# An antibody Fv against a helical site on a DUF1090 protein

The target is a DUF1090 family protein from Chitinibacteraceae: MKSTLVMMLLLSSCVALAEQYYQADPAKLAQLEAQRCAKLQKENNLINQRLSGNNKPYDIAKMKDRQKVLQADYAKFCTK

The starting antibody Fv, with its heavy and light variable domains: VH: QITLKESGPTLVKPTQTLTLTCTFSGFSSTTPGIAISWIRQPPGKALEWLASIYYEDWKYYNPSLKSRLTVTKDTSKNQVVLTMTNMDPVDTATYYCARSDTYSFDYWGQGTLVTVSS VL: DIQMTQSPSSLSTSVGDRVTITCRASQDIEVALAWYQQKPGKAPKLLIYDADTLQSGVASRFSGSGSGTDFTFTISSLQPEDVATYFCQQGWTSPPTFGQGTKLEIK

Predicted starting complex, target first:
Amino acid sequence: MKSTLVMMLLLSSCVALAEQYYQADPAKLAQLEAQRCAKLQKENNLINQRLSGNNKPYDIAKMKDRQKVLQADYAKFCTK
Amino acid sequence: QITLKESGPTLVKPTQTLTLTCTFSGFSSTTPGIAISWIRQPPGKALEWLASIYYEDWKYYNPSLKSRLTVTKDTSKNQVVLTMTNMDPVDTATYYCARSDTYSFDYWGQGTLVTVSS
Amino acid sequence: DIQMTQSPSSLSTSVGDRVTITCRASQDIEVALAWYQQKPGKAPKLLIYDADTLQSGVASRFSGSGSGTDFTFTISSLQPEDVATYFCQQGWTSPPTFGQGTKLEIK
């Protein structure tokens, strides 16, 4: 999909380069995207588990901000 | 292109206050999850984290040095300022500013050597 | 604070050799482990973050592995430009802390 590829190229140089390399192999591109999305979900779940326990204020701030980034990336790359 | 650069005095006397400025470009200090951190390295020794200031201006300090450190941010100038009081010869080190995310420091300034000597 | 202990403290080997450096955390840090390269008089450069993820623009001969307390950094085939000191750093529990470094030299 031309519009999706252009939007992804604007978002990240590493993601854009990988997508360009695999442009001729849609199955490989889909595999790489699925791996990225699984990693985003895994980290978000680990942070949720950690936030349920006792944490120092700096670590809480870092984890909450990290979740905002992960959730934004997931919405951008992992949903239609 | 992401860059950071430290500026300030290279020689201070014991008991004086050190003020260092980090000037950065190529990213916004208001991006969620992004912080500017100060890290120092005494000659031949390990790196030591000093302080971080977050995109929402929250500030965090190394507990061993907290009483001596202040970090502030001027978003309009793309600058972060570190102040460290009561300098001592053991504080002689190269001082770095770095961009940080949750777990690591992805871009560093070149560093500035600060010597504390009579 | 979490102590990071590297091994070995120094290492001398030949161009083309496989290099392995280890880092041990005093407490479980999950995968919040980074590796840096530092050449004399220069700032550290991030190579590996999240224990095993290569930073953008870093050569593929560098890799990392591990989780919990035991981590490994590998250079698959040593190049002349890889002469440097290498540090690990944990970012799981504040304050973030650094290993003492491993000085890598070529015979």

The site runs from target K39 to R66 and is helical apart from K56, which lies in a loop. It is rich in charged residues, with target L46, I47, P57, Y58 and A61 supplying nonpolar surface. Residues are numbered sequentially along each chain, not by an antibody scheme. All structures here are models, and the effects on binding are estimated from them without experimental testing.

## The heavy-chain loops H2 and H3

The first mutant, heavy Y55E/T102E, is predicted to bind worse than the start. It puts a carboxylate in both CDR-H2 and CDR-H3 and removes an aromatic ring. Neither it nor the start settles into a reliable pose, so there are no contacts to explain the loss.

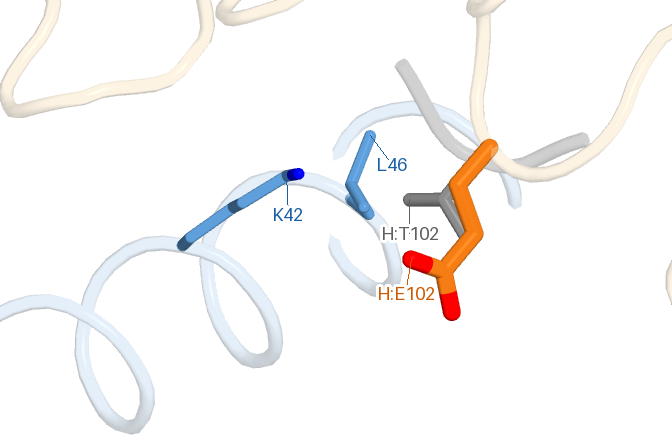
Heavy T102E near target K42 and L46, with the old binder laid onto the new pose, the old side chain gray, the new one orange and target residues blue. Here and below, any dashes link polar atoms that lie close in one sampled model; a bond that most other predictions lack is treated as absent in the text.

Heavy Y54K, in CDR-H2, is computed to be unfavorable. A long, positively charged side chain replaces the ring, but the placement of the Fv stays uncertain, and I cannot tie the result to a particular target residue.

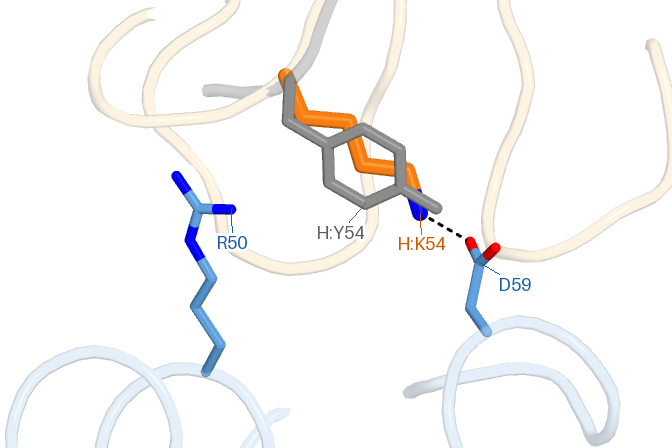
Heavy Y54K with target R50 and D59, the old binder superimposed on the new pose.

In CDR-H3, heavy Y103N is predicted to be harmful. A small amide offers much less packing surface than tyrosine, which may matter here, though without a dependable pose that is only a guess.

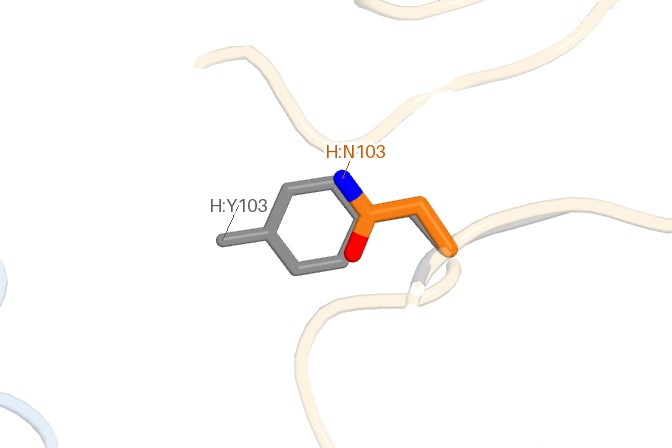
Heavy Y103N, the old binder superimposed on the new pose, with no target residue near enough to draw.

Heavy Y54N is predicted to bind better, and it becomes the current lead. The Fv now takes up a defined pose, yet heavy N54 makes no consistent contact with the target, so the benefit looks indirect. Lysine was unfavorable here, so removing tyrosine is not enough. Perhaps a short, neutral side chain lets the loop sit against the target more easily than a bulky or charged one.

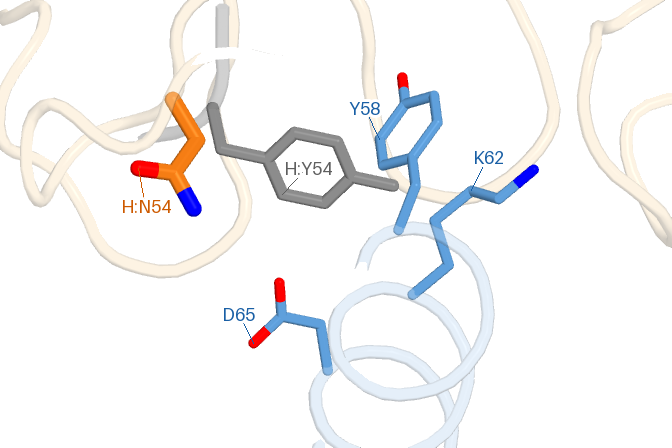
Heavy Y54N with target Y58, K62 and D65.

On that background, heavy Y60A/T102G is computed to be strongly unfavorable. In the current lead, heavy Y60 of CDR-H2 rests against target P57 and Y58, while heavy T102 lies against target D65 and R66. The mutant trims both side chains and no longer has a defined pose. This pair alone cannot tell us which loss matters more.

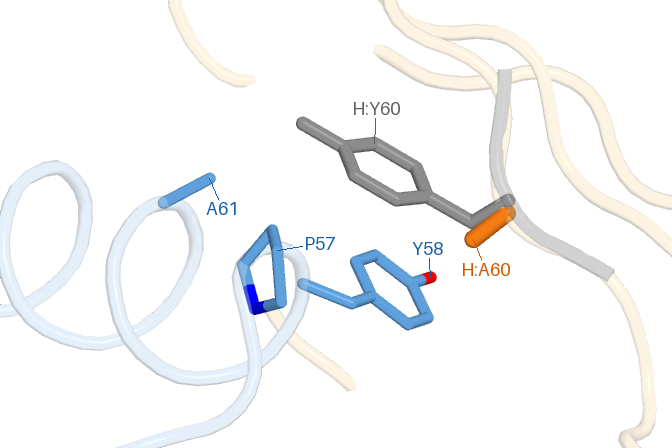
Heavy Y60A with target P57, Y58 and A61, the mutant laid onto the earlier design's pose.

## The light-chain loops and their heavy-chain partners

Heavy W58I/light E30S is predicted to be harmless but brings no gain, so it is not kept. Neither tryptophan nor isoleucine at heavy 58 engages the target steadily, and light 30, in CDR-L1, only grazes target L46 before and after. The pose shifts and heavy Y103 picks up a hydrogen bond to target E43, with no clear net effect.

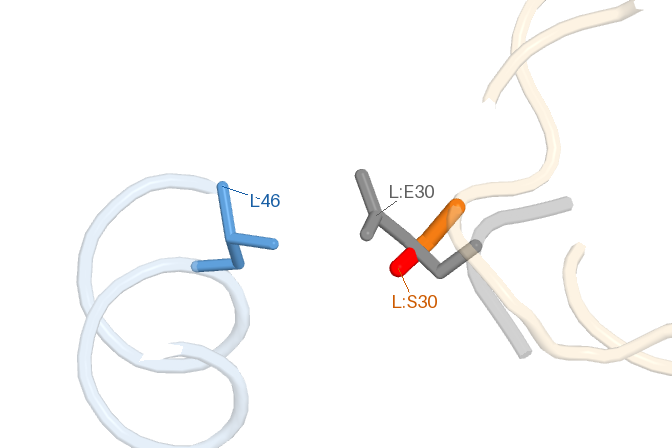
Light E30S beside target L46.

The mutant heavy T102V/light S94Y is predicted to bind far worse. Light S94, in CDR-L3, is closely engaged in the current lead: it makes backbone hydrogen bonds to target K56 and D59, bonds to D59 through its side chain, and sits against target Y58. Tyrosine probably cannot fit the same arrangement, while valine at heavy 102 keeps threonine's shape but lacks its hydroxyl. The pose becomes unreliable, and either substitution could be responsible.

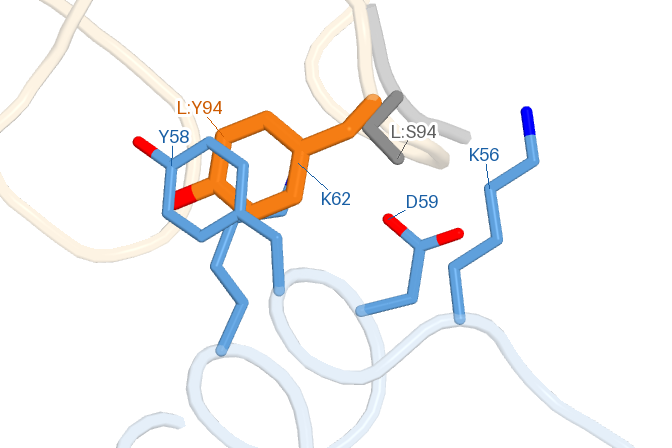
Light S94Y with target K56, Y58, D59 and K62, the mutant laid onto the earlier design's pose.

Heavy T102G by itself is predicted to be very harmful. Glycine removes the packing against target D65 and R66, probably loosens CDR-H3, and leaves the Fv without a settled position. This substitution suffices for a loss like that of heavy Y60A/T102G, so that pair says little about Y60A.

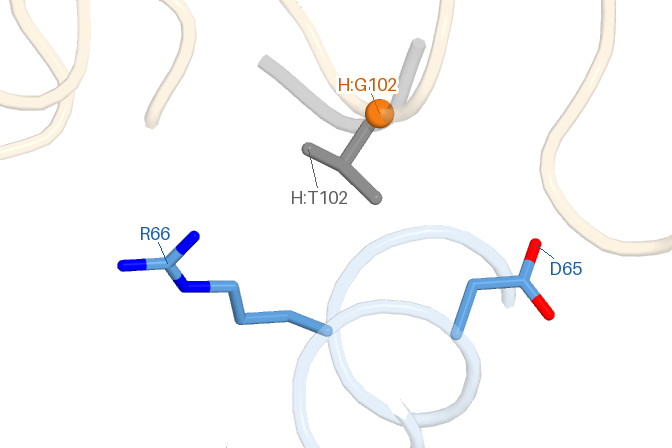
Heavy T102G with target D65 and R66, the mutant laid onto the earlier design's pose.

Light S94R is computed to be highly unfavorable. Arginine might seem a natural partner for target D59, but the defined pose, with serine's hydrogen bonds to target K56 and D59, is lost. I infer that this position has room only for a small side chain, which would also fit the tyrosine mutant. Nearby target lysines may add repulsion in the case of arginine.

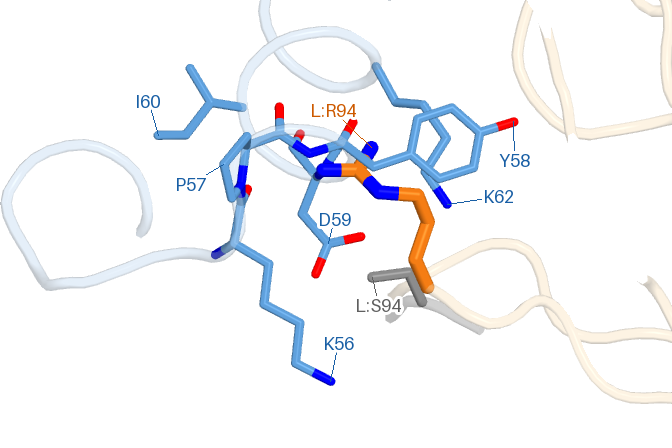
Light S94R with target K56, P57, Y58, D59, I60 and K62, the mutant laid onto the earlier design's pose.

Heavy T102G/light P96D is predicted to be helpful, and both substitutions join heavy Y54N in the current lead. Light P96, in CDR-L3, lay against target Y58, whereas the aspartate forms a salt bridge with target K62. Heavy G102 only brushes target K62 and R66. As the pose shifts, heavy N54 packs against and hydrogen bonds to target D65, and heavy P32 meets target K68. Hydrogen bonds are lost from heavy S52 to target Y58, heavy Y55 to target D65, and light S94 to target D59.

Because heavy T102G alone was so costly, the rescue can be assigned to light P96D, plausibly through the new salt bridge. Whether glycine helps once the aspartate is present is unknown, since P96D is never tried alone.

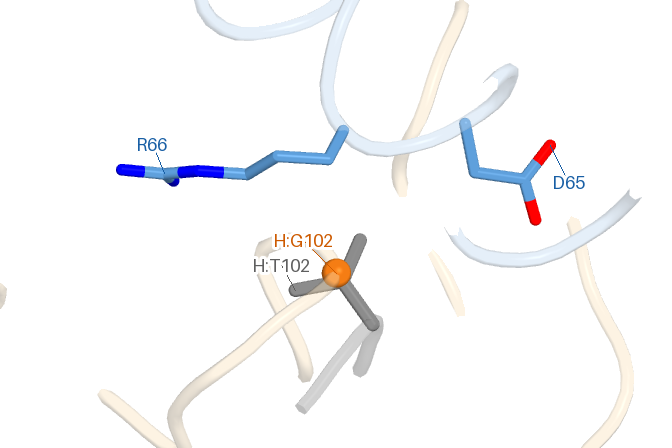
Heavy T102G with target D65 and R66.

## CDR-H2 and the surface around target Y58

Heavy W58L is computed to be about neutral, and the current lead stands. In the shifted pose, the tryptophan lies against target Y58 and A61, while leucine makes no lasting contact. Since that packing can go at little cost, the large ring appears to contribute little overall.

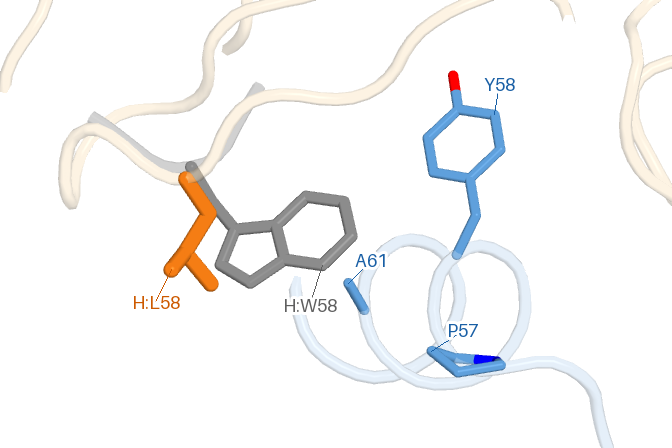
Heavy W58L with target P57, Y58 and A61.

Heavy W58I/Y60A is predicted to bind far better, and both substitutions are carried forward. Beforehand, heavy W58 covers target Y58 and A61, and heavy Y60 contacts target A61 and K62 and hydrogen bonds to target D65. Afterward, the isoleucine sits against target P57 and Y58, and the alanine also meets Y58. The Fv moves so that heavy S52 packs against target Y58, heavy Y55 regains its hydrogen bond to target D65, and heavy Y103 bonds to target E43. Heavy P32 gives up target K68, and heavy N54 leaves target D65.

My reading is that the smaller side chains make room for target Y58 to nest against CDR-H2. The credit belongs to the pair, because neither substitution is isolated. Each appeared earlier in a mutant with no gain, which suggests that partner and background matter.

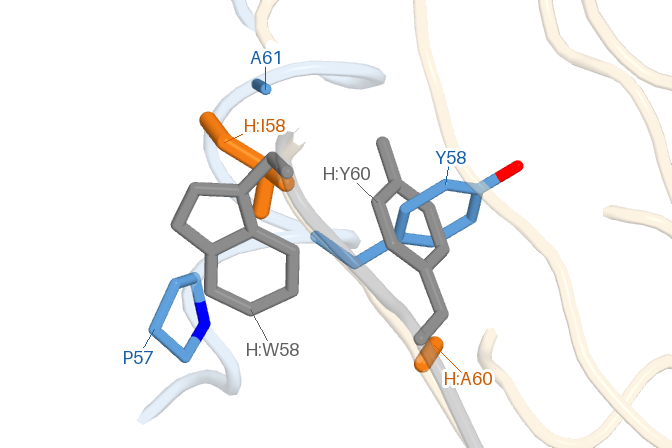
Heavy W58I and Y60A with target P57, Y58 and A61, the old binder superimposed on the new pose.

## The interface rim and the CDR-L3 backbone

Heavy E56L/light E30H leaves predicted binding essentially unchanged and is not adopted. Heavy E56, in CDR-H2, only skims target A61, and leucine finds no steady partner. Light E30 now forms a salt bridge with target K42 but also sits close to the like charge of target E43. Histidine gives up both the attraction and the repulsion while packing against target K42, E43 and L46, so the effects may cancel. Light W92 also loses its contact with target I47.

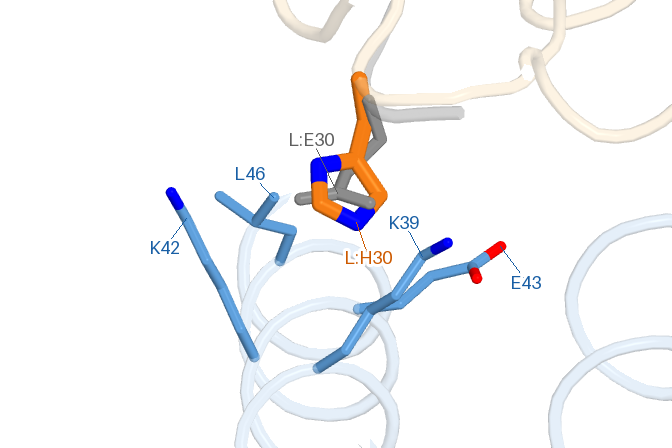
Light E30H with target K39, K42, E43 and L46.

Light G91P, in CDR-L3, is predicted to be harmful. The backbone hydrogen bond to target K62 survives, but the pose shifts. Heavy Y103 loses its bond to target E43, and light E30 loses both its salt bridge to target K42 and its close approach to E43. Proline restricts the backbone where glycine is permissive, so the cost may come from reshaping the loop and displacing contacts elsewhere.

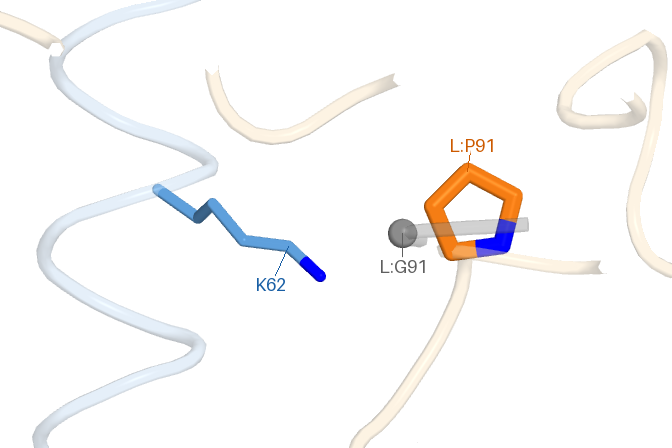
Light G91P beside target K62.

In CDR-H1, heavy S28T/T31S is computed to make no real difference, and the current lead is retained. These are conservative exchanges between small hydroxyl side chains, and neither position holds a contact with the target before or after.

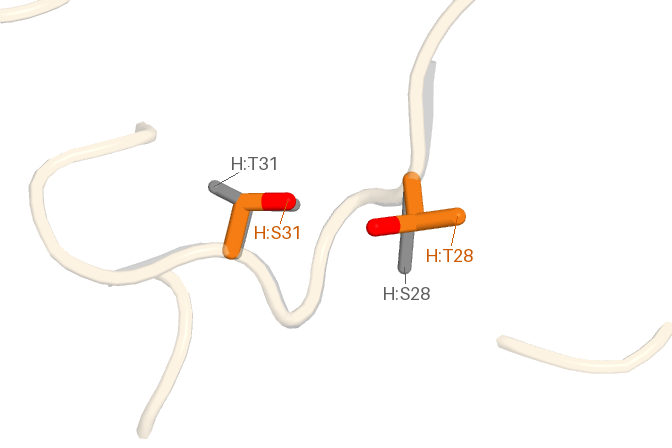
Heavy S28T and T31S, with no target residue near enough to draw.

## The interface as a whole

The best design of the series carries heavy Y54N/W58I/Y60A/T102G and light P96D. It is predicted to bind far better than the start, with a confidently modeled interface.

Its sequence is: VH: QITLKESGPTLVKPTQTLTLTCTFSGFSSTTPGIAISWIRQPPGKALEWLASINYEDIKAYNPSLKSRLTVTKDTSKNQVVLTMTNMDPVDTATYYCARSDGYSFDYWGQGTLVTVSS VL: DIQMTQSPSSLSTSVGDRVTITCRASQDIEVALAWYQQKPGKAPKLLIYDADTLQSGVASRFSGSGSGTDFTFTISSLQPEDVATYFCQQGWTSPDTFGQGTKLEIK

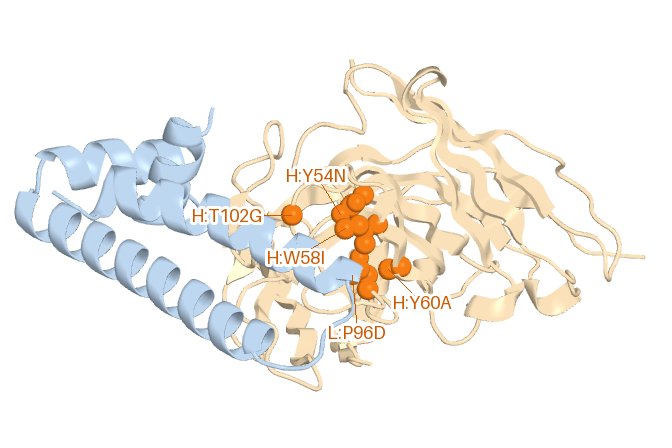
The whole final complex, with the target pale blue, the binder pale orange and the side chains that differ from the start as orange spheres.

The predictions favor a binder that surrounds target Y58 with modestly sized side chains. Heavy A35, S52, N54, I58 and A60 all pack against that ring, and I58 also reaches target P57. A short, neutral residue is preferred at heavy 54, and isoleucine with alanine is preferred to the aromatic pair at heavy 58 and 60. Tyrosines appear useful just beyond this patch, where heavy Y55 hydrogen bonds to target D65, and heavy Y103 bonds to target E43 while lying against target R66.

On the light chain, the models favor acidic side chains facing the target's basic ones. Light D96 against target K62 has the most direct support, while light D50 with target R66 and light D52 with target K39 appear in the model but are never varied. CDR-L3 also supplies a run of hydrogen bonds: light G91 to target K62, light W92 and T93 to target R50, and light S94 to target K56 and D59, including the side-chain bond to D59, which is present again in the final model.

Light 30 and heavy 28, 31 and 56 tolerate the substitutions tried. The predictions argue against bulk at light 94, proline at light 91, lysine at heavy 54, asparagine at heavy 103, paired glutamates at heavy 55 and 102, and glycine at heavy 102 without the accompanying light D96.